The target is methylated-DNA--[protein]-cysteine S-methyltransferase from unclassified Candidatus Omnitrophota.

Target sequence: MTEFEKKVLREVIKIPLGQTRTYKEIAQGIGKPSSFRAVAKVLKNNPYPFFIPCHRVIYSHEKGLGGYSLGRDLKKKLLDLEKKIREELEK

Starting minibinder sequence: MKKLFKKLAKNLSPKNAVLFMFRIAFEYGDKGIKLAKKYRKPKYQKLLEKVKKNGPKYIENPKEFKELEKEIDKLLKE

Backbone model:
């Protein structure tokens, strides 16, 4: 695994339950703002399902919608349920 | 809380549901364990302690995560 790939995964692991980031925001966070397509490629091949929560990373045009990696409806459903679970856990 | 987790889990494979639970426990510690009663059993708790210990270090140690997945597979066959 390259250092670029590790940097991407280290950024994504930080995304809390019930929150999202865009691929562009991940690229910006690792100091490579023009590399958002490469970020998406890394996350497509994520070897740590759910522990590294790639489903919490979306395209800017997907804000409020499910993403493509799990199917749009499933990703949206998971993200909506995550928000409700977070609310219960933070009481 | 059981109802919310059950709702989420029915959209996931059994293995992915365990991994998601481990992720929540990684984020929220013992509060996360309350998601479902079955994850309080010692066999799940032993694996969860490994997840808490390794955490971000799994990125540096991919074989350790692969071993975790194998242990989850064994658990689900029991």
């Amino acid at each position: 695994m390259t250092e670029f790939e590790k940097k991407v995964l280290r950024e994504v692991i930080k995304i809390p339950l019930g929150q999202t980031r865009t691929y562009k925001e991940i690229a910006q966070g690792i100091g490579k703002p023009s590399s958002f397509r490469a970020v998406a490629k890394v996350l497509k091949n994520n070897p740590y399902p759910f522990f590294i929560p790639c489903h919490r990373v979306i395209y800017s045009h997907e804000k409020g919608l499910g993403g493509y990696s799990l199917g749009r409806d499933l990703k949206k459903k998971l993200l909506d349920l995550e928000k409700k679970i977070r609310e219960e856990l933070e009481k | 809380m059981k109802k919310l987790f059950k709702k989420l889990a029915k959209n996931l494979s059994p293995k992915n549901a365990v991994l998601f639970m481990f992720r929540i426990a990684f984020e929220y510690g013992d509060k996360g364990i309350k998601l479902a009663k079955k994850y309080r059993k010692p066999k799940y708790q032993k694996l969860l302690e490994k997840v808490k210990k390794n955490g971000p270090k799994y990125i540096e140690n991919p074989k350790e995560f692969k071993e975790l997945e194998k242990e989850i597979d064994k658990l689900l066959k029991e």

Every structure and outcome here is a model's prediction, not an experimental result.

## Trial 1: K7I

Is K7I a help, a hindrance or neither for binding? Neither, the prediction says, so the starting sequence remains the working design.

Binder K7, in helix 1, rests against target L81, near the like charge of target K84. Isoleucine removes that charge but only grazes L81, so gain and loss may cancel.

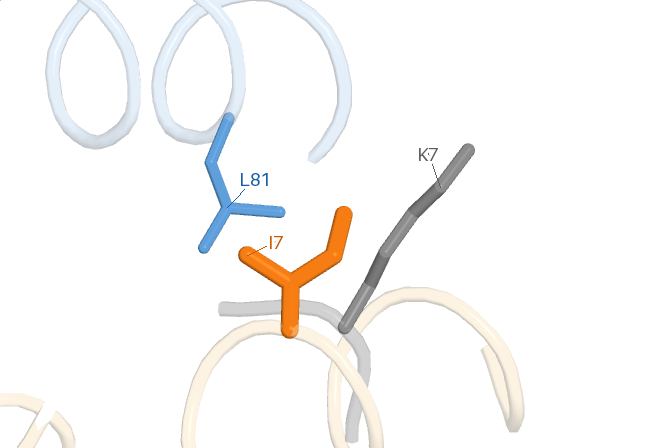
K7I is shown beside target L81, with the old side chain gray, the new one orange and the target blue. Throughout, dashed lines are the polar contacts of just the one model drawn; the text counts only contacts that most of the models share.

## Trial 2: K7E and V51A

Does the K7E and V51A variant bind less or more avidly than the working design? About equally, as modelled, and neither edit is kept.

Binder E7 still meets target L81, without the like-charge pairing, while binder A51 is too short to hold target F51. Opposing effects are possible here too.

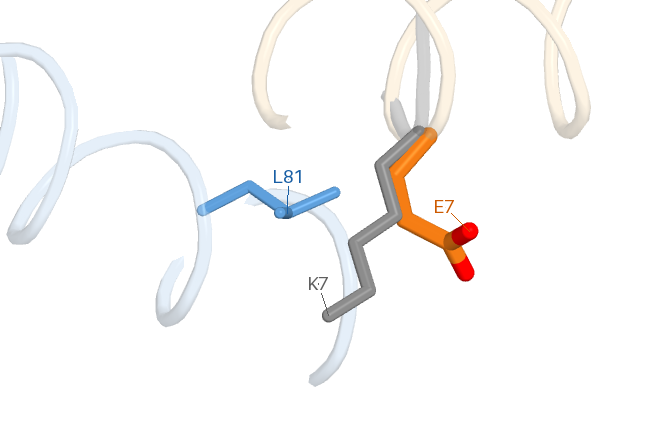
K7E appears with target L81.

## Trial 3: R23Y

What does R23Y do to target engagement? Far weaker engagement is predicted, and the edit is dropped.

Binder R23, in helix 2, hydrogen-bonds to the target backbone at I13, I15 and F51 and lies against target F50, F51 and P53. The tyrosine variant cannot be placed reliably, but one hydroxyl is unlikely to replace arginine's fan of donors.

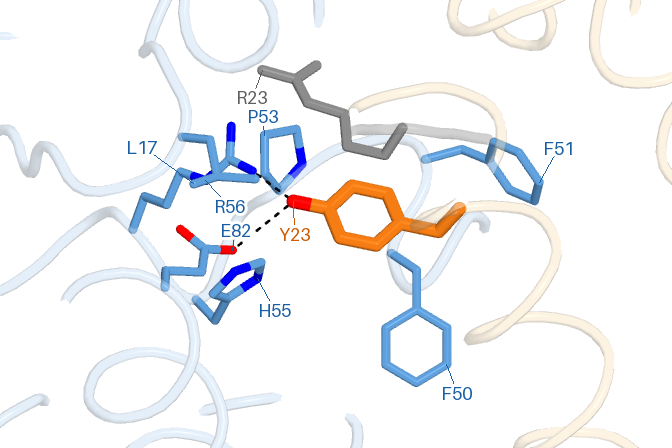
R23Y is drawn among target residues including F50, F51 and P53.

## Trial 4: R23E and G55P

Is R23E with G55P an upgrade for binding? No, it is a large predicted downgrade, and both are discarded.

Binder E23 loses the backbone hydrogen bonds and sits near negatively charged target E82. It gains a salt bridge to target R56, but binder E27 loses its own. The binder's new loop proline makes no lasting contact, and its share of the loss is unclear.

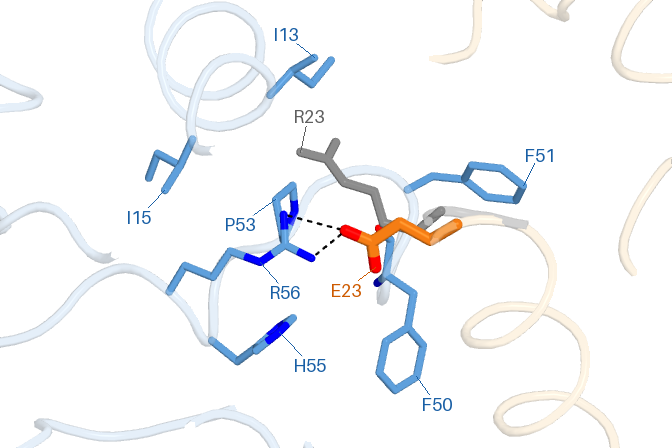
R23E is shown near target I13, I15, F50 and R56.

## Trial 5: R23E

Weaker or stronger: the binder with R23E alone? Far weaker by prediction, so arginine stays.

The glutamate is therefore damaging without the proline. No dependable structure emerges, but a carboxylate cannot donate hydrogen bonds to backbone carbonyls, which likely matters more than complementing target R56.

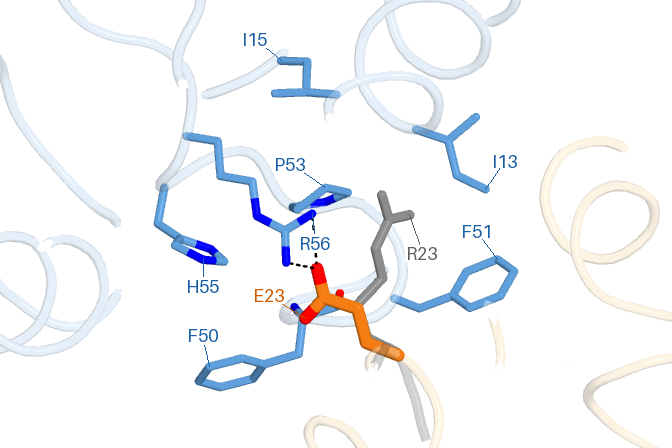
R23E appears alongside target I13, I15, F51 and R56.

## Trial 6: N11L

What is your verdict on N11L: help, hindrance or neither? A predicted help to binding, and it enters the working design.

Binder N11, in helix 1, touches target L74, while leucine reaches target K77 as well. A nonpolar side chain plausibly suits that leucine and the lysine's hydrocarbon stem. Other contacts shift both ways: binder L4 gains target L81 and binder F20 gains target I85, while binder L8 leaves target L78.

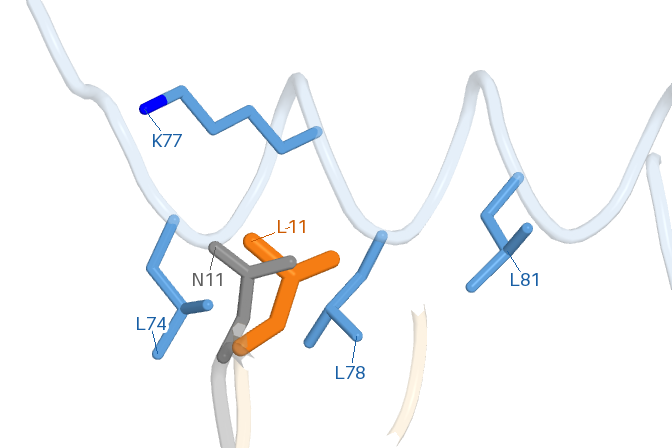
N11L is drawn with target L74, K77, L78 and L81.

## Trial 7: N16D and N61D

With N16D and N61D, is binding less or more avid? It is computed to be about the same, and neither is adopted.

Binder residue 16 leans on target F50 as either amide or acid, and binder residue 61 has no stable contact either way. These similarly shaped replacements seem to offer the target little that is new.

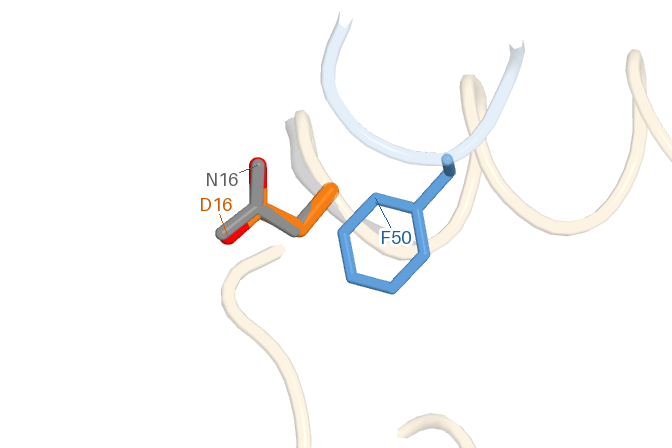
N16D is shown with target F50.

## Trial 8: I24L and P42G

What follows for engagement from I24L with P42G? Little change is expected, so the working design stands.

Binder I24 only brushes the target, whereas leucine settles against target L17 and I85. Binder residue 42 stays out of contact. The added packing may be offset as binder L19 leaves target F50 and binder Y28 loses its hydrogen bond to target E90.

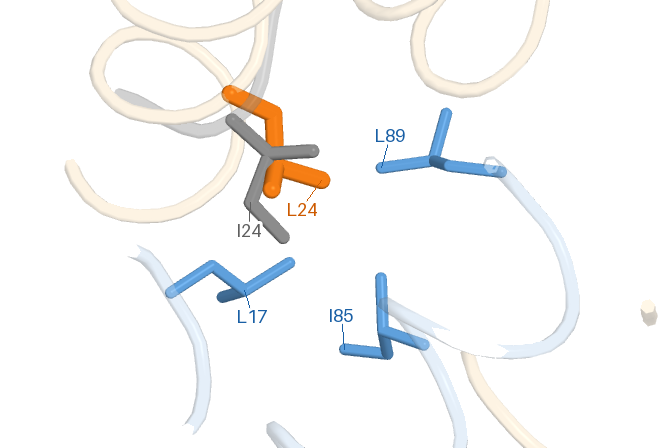
I24L appears with target L17, I85 and L89.

## Trial 9: F65Y

Is F65Y an upgrade over the working design? No, it is a downgrade in predicted binding and is set aside.

Binder F65, in helix 6, nestles against target Y48, P49 and F51. Tyrosine keeps only Y48, and binder I59 loses its backbone hydrogen bond to that residue. The added hydroxyl probably fits this largely nonpolar loop poorly.

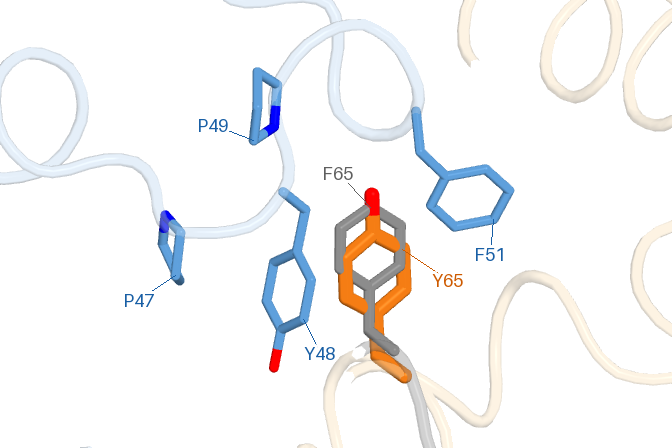
F65Y is drawn beside target P47, Y48, P49 and F51.

## Trial 10: K7E and P62E

Weaker or stronger: the binder with K7E and P62E? Stronger, as modelled, and both join N11L in the working design.

Binder E7 retains target L81 and presumably relieves repulsion from target K84. In helix 6, binder P62 hardly reaches target Y48, while glutamate lies against both target P47 and Y48. Neither edit is tested alone, so the credit belongs to the pair.

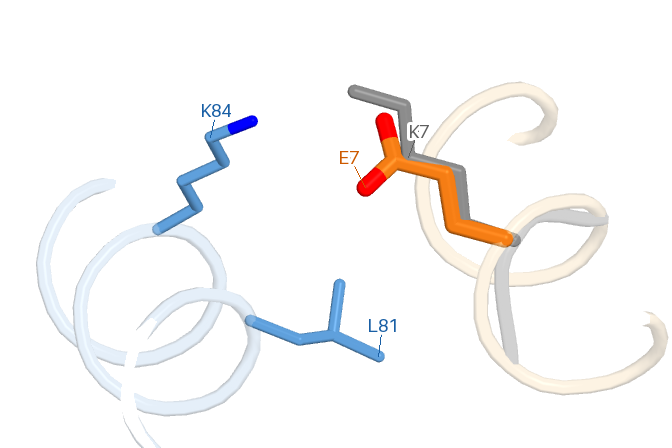
K7E is shown with target L81 and K84.

## Trial 11: L47V

Does L47V help binding, hinder it or do neither? It is a predicted hindrance and is not kept.

Neither side chain at binder position 47 holds a target contact, so the contacts do not explain this. Smaller, beta-branched valine may support helix 4 less well.

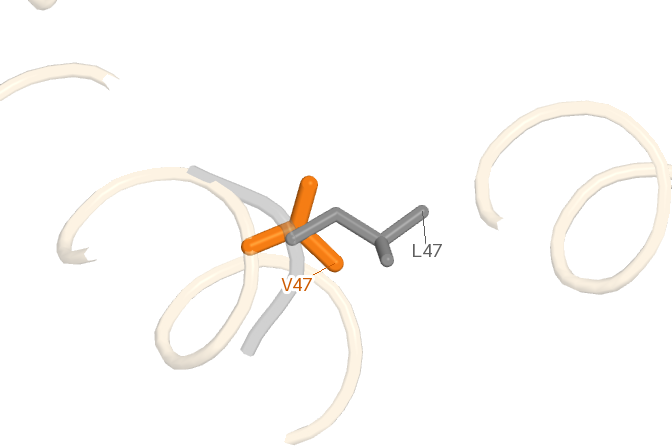
L47V is shown with no target residue near enough to draw.

## Trial 12: R23T

Does the R23T variant bind less or more avidly? Much less avidly, by prediction, and it is rejected.

Binder T23 still touches target F50 and F51 but makes none of arginine's hydrogen bonds to the target backbone. Threonine is polar, yet apparently too short for this job.

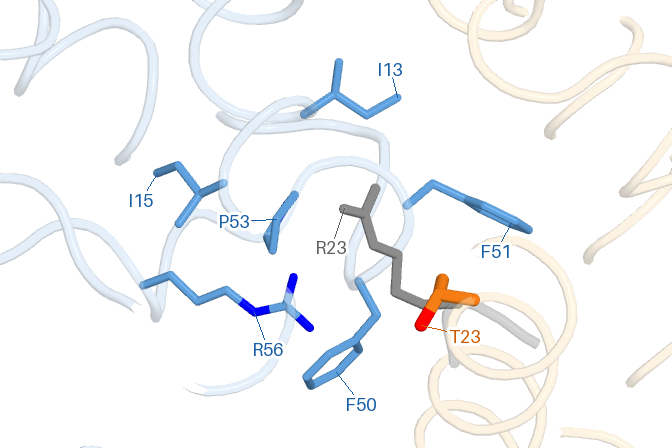
R23T appears near target I13, I15, F50 and F51.

## Trial 13: N16D and V51A

How do N16D and V51A together affect engagement? Weaker engagement is predicted, so neither goes forward.

Binder D16 keeps target F50, while binder A51 gives up target F51. That lost packing is a plausible cause, but each edit appears earlier in a neutral pair, so neither can be blamed alone.

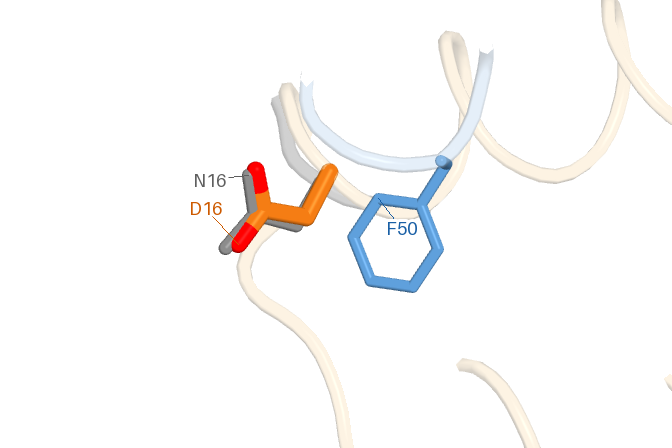
N16D is drawn next to target F50.

## Trial 14: F20W and R23Q

Are F20W and R23Q an upgrade? No, modelled binding falls steeply, and both are dropped.

Binder W20 adds contact with target L17 and a hydrogen bond to target E82. Binder Q23 hydrogen-bonds to target R56 but forfeits arginine's backbone bonds. The result matches the other arginine replacements, though tryptophan's bulk could contribute.

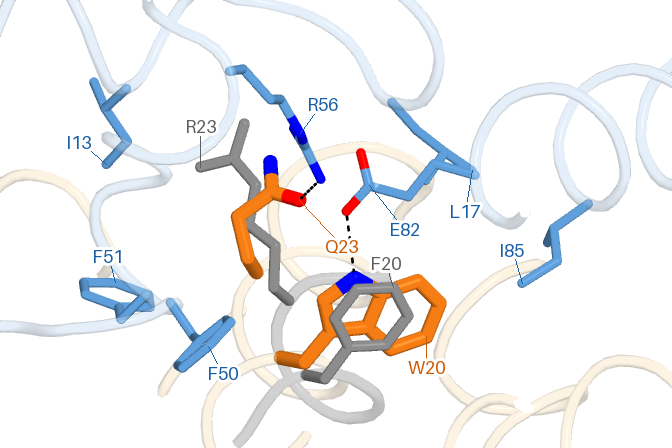
F20W and R23Q are shown among target L17, F50, F51, R56 and E82.

## Trial 15: L4T and F65M

Weaker or stronger: the binder with L4T and F65M? Much weaker in the prediction, leaving the working design unchanged.

Binder L4 spans target L81, K84, I85 and E88 along a helix, and threonine retains only K84 and I85. Binder M65 loses target P49. Nonpolar packing thins at both sites, and either or both could be responsible.

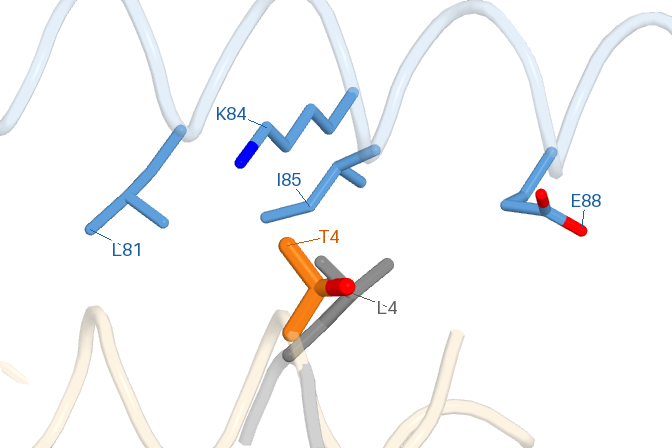
L4T appears with target L81, K84, I85 and E88.

## Trial 16: E60W

How would you judge E60W: help, hindrance or neither? A large hindrance to predicted binding, so glutamate stays.

Binder E60, in helix 5, forms salt bridges with target K6 and R10. Tryptophan merely leans on R10, suggesting that charge matters more than bulk at this basic patch.

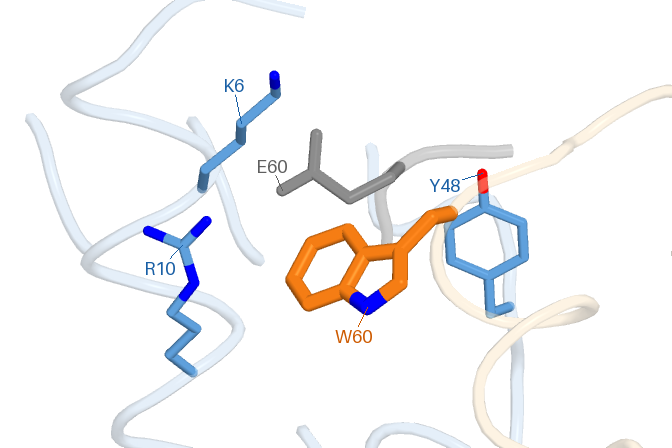
E60W is drawn with target K6, R10 and Y48.

## Trial 17: E69F

Would the E69F variant bind less or more avidly? Far less avidly, as computed, and it is discarded.

Binder E69, in helix 6, only skims target P49. Phenylalanine presses against target Y48 and P49, but binder Y58 loses its packing and backbone hydrogen bond with Y48. The new ring may disrupt a better arrangement than it creates.

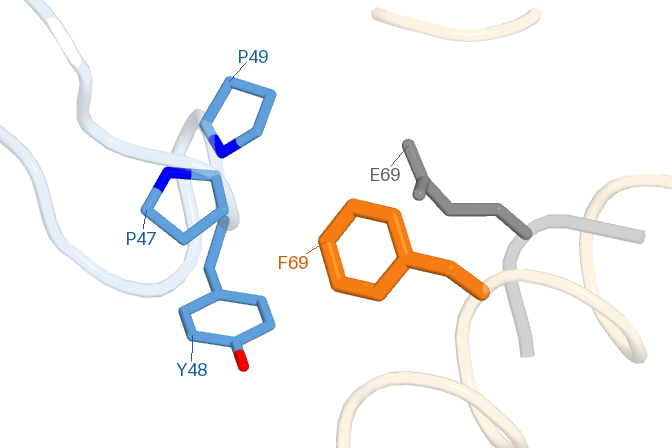
E69F is shown beside target P47, Y48 and P49.

## Trial 18: I59V

What is the consequence of I59V for engagement? Far weaker engagement is expected, and isoleucine is retained.

Binder I59, in helix 5, contacts target K6, L9, R10 and I52. Valine keeps I52 and the backbone hydrogen bond to target Y48 but loses the rest. One extra carbon seems necessary to reach the target helix.

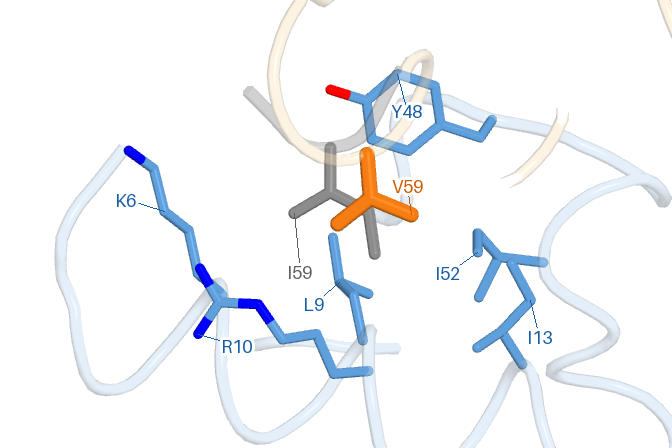
I59V appears among target K6, L9, R10, Y48 and I52.

## What the target wants

The best design overall carries K7E, N11L and P62E, and is predicted to bind far better than the start, with a confidently modelled interface.

Final sequence: MKKLFKELAKLLSPKNAVLFMFRIAFEYGDKGIKLAKKYRKPKYQKLLEKVKKNGPKYIENEKEFKELEKEIDKLLKE

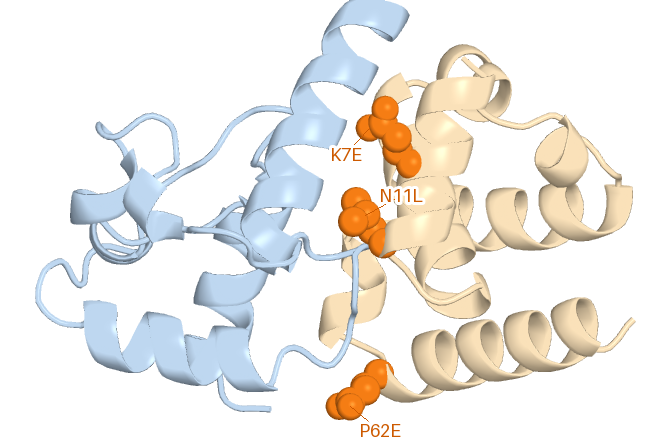
The whole final complex shows the target in pale blue, the binder in pale orange and the changed side chains as orange spheres.

The predictions favor arginine at binder position 23, hydrogen-bonded to the target backbone, despite nearby target R56. They also favor binder I59 for its nonpolar reach, binder E60 opposite target K6 and R10, and binder F65 on the target loop around Y48. Along the target helix from L74 to E88, they prefer leucine at binder position 11 and possibly at 4. Glutamates at binder positions 7 and 62 are supported as a pair.

The same predictions argue against replacing binder R23, shortening I59, trading E60's charge for bulk, adding a hydroxyl to F65 or placing phenylalanine at 69. Even trimming binder L47, outside the interface, is disfavored. New contacts appear worthwhile only when the central hydrogen bonds, salt bridges and packing survive.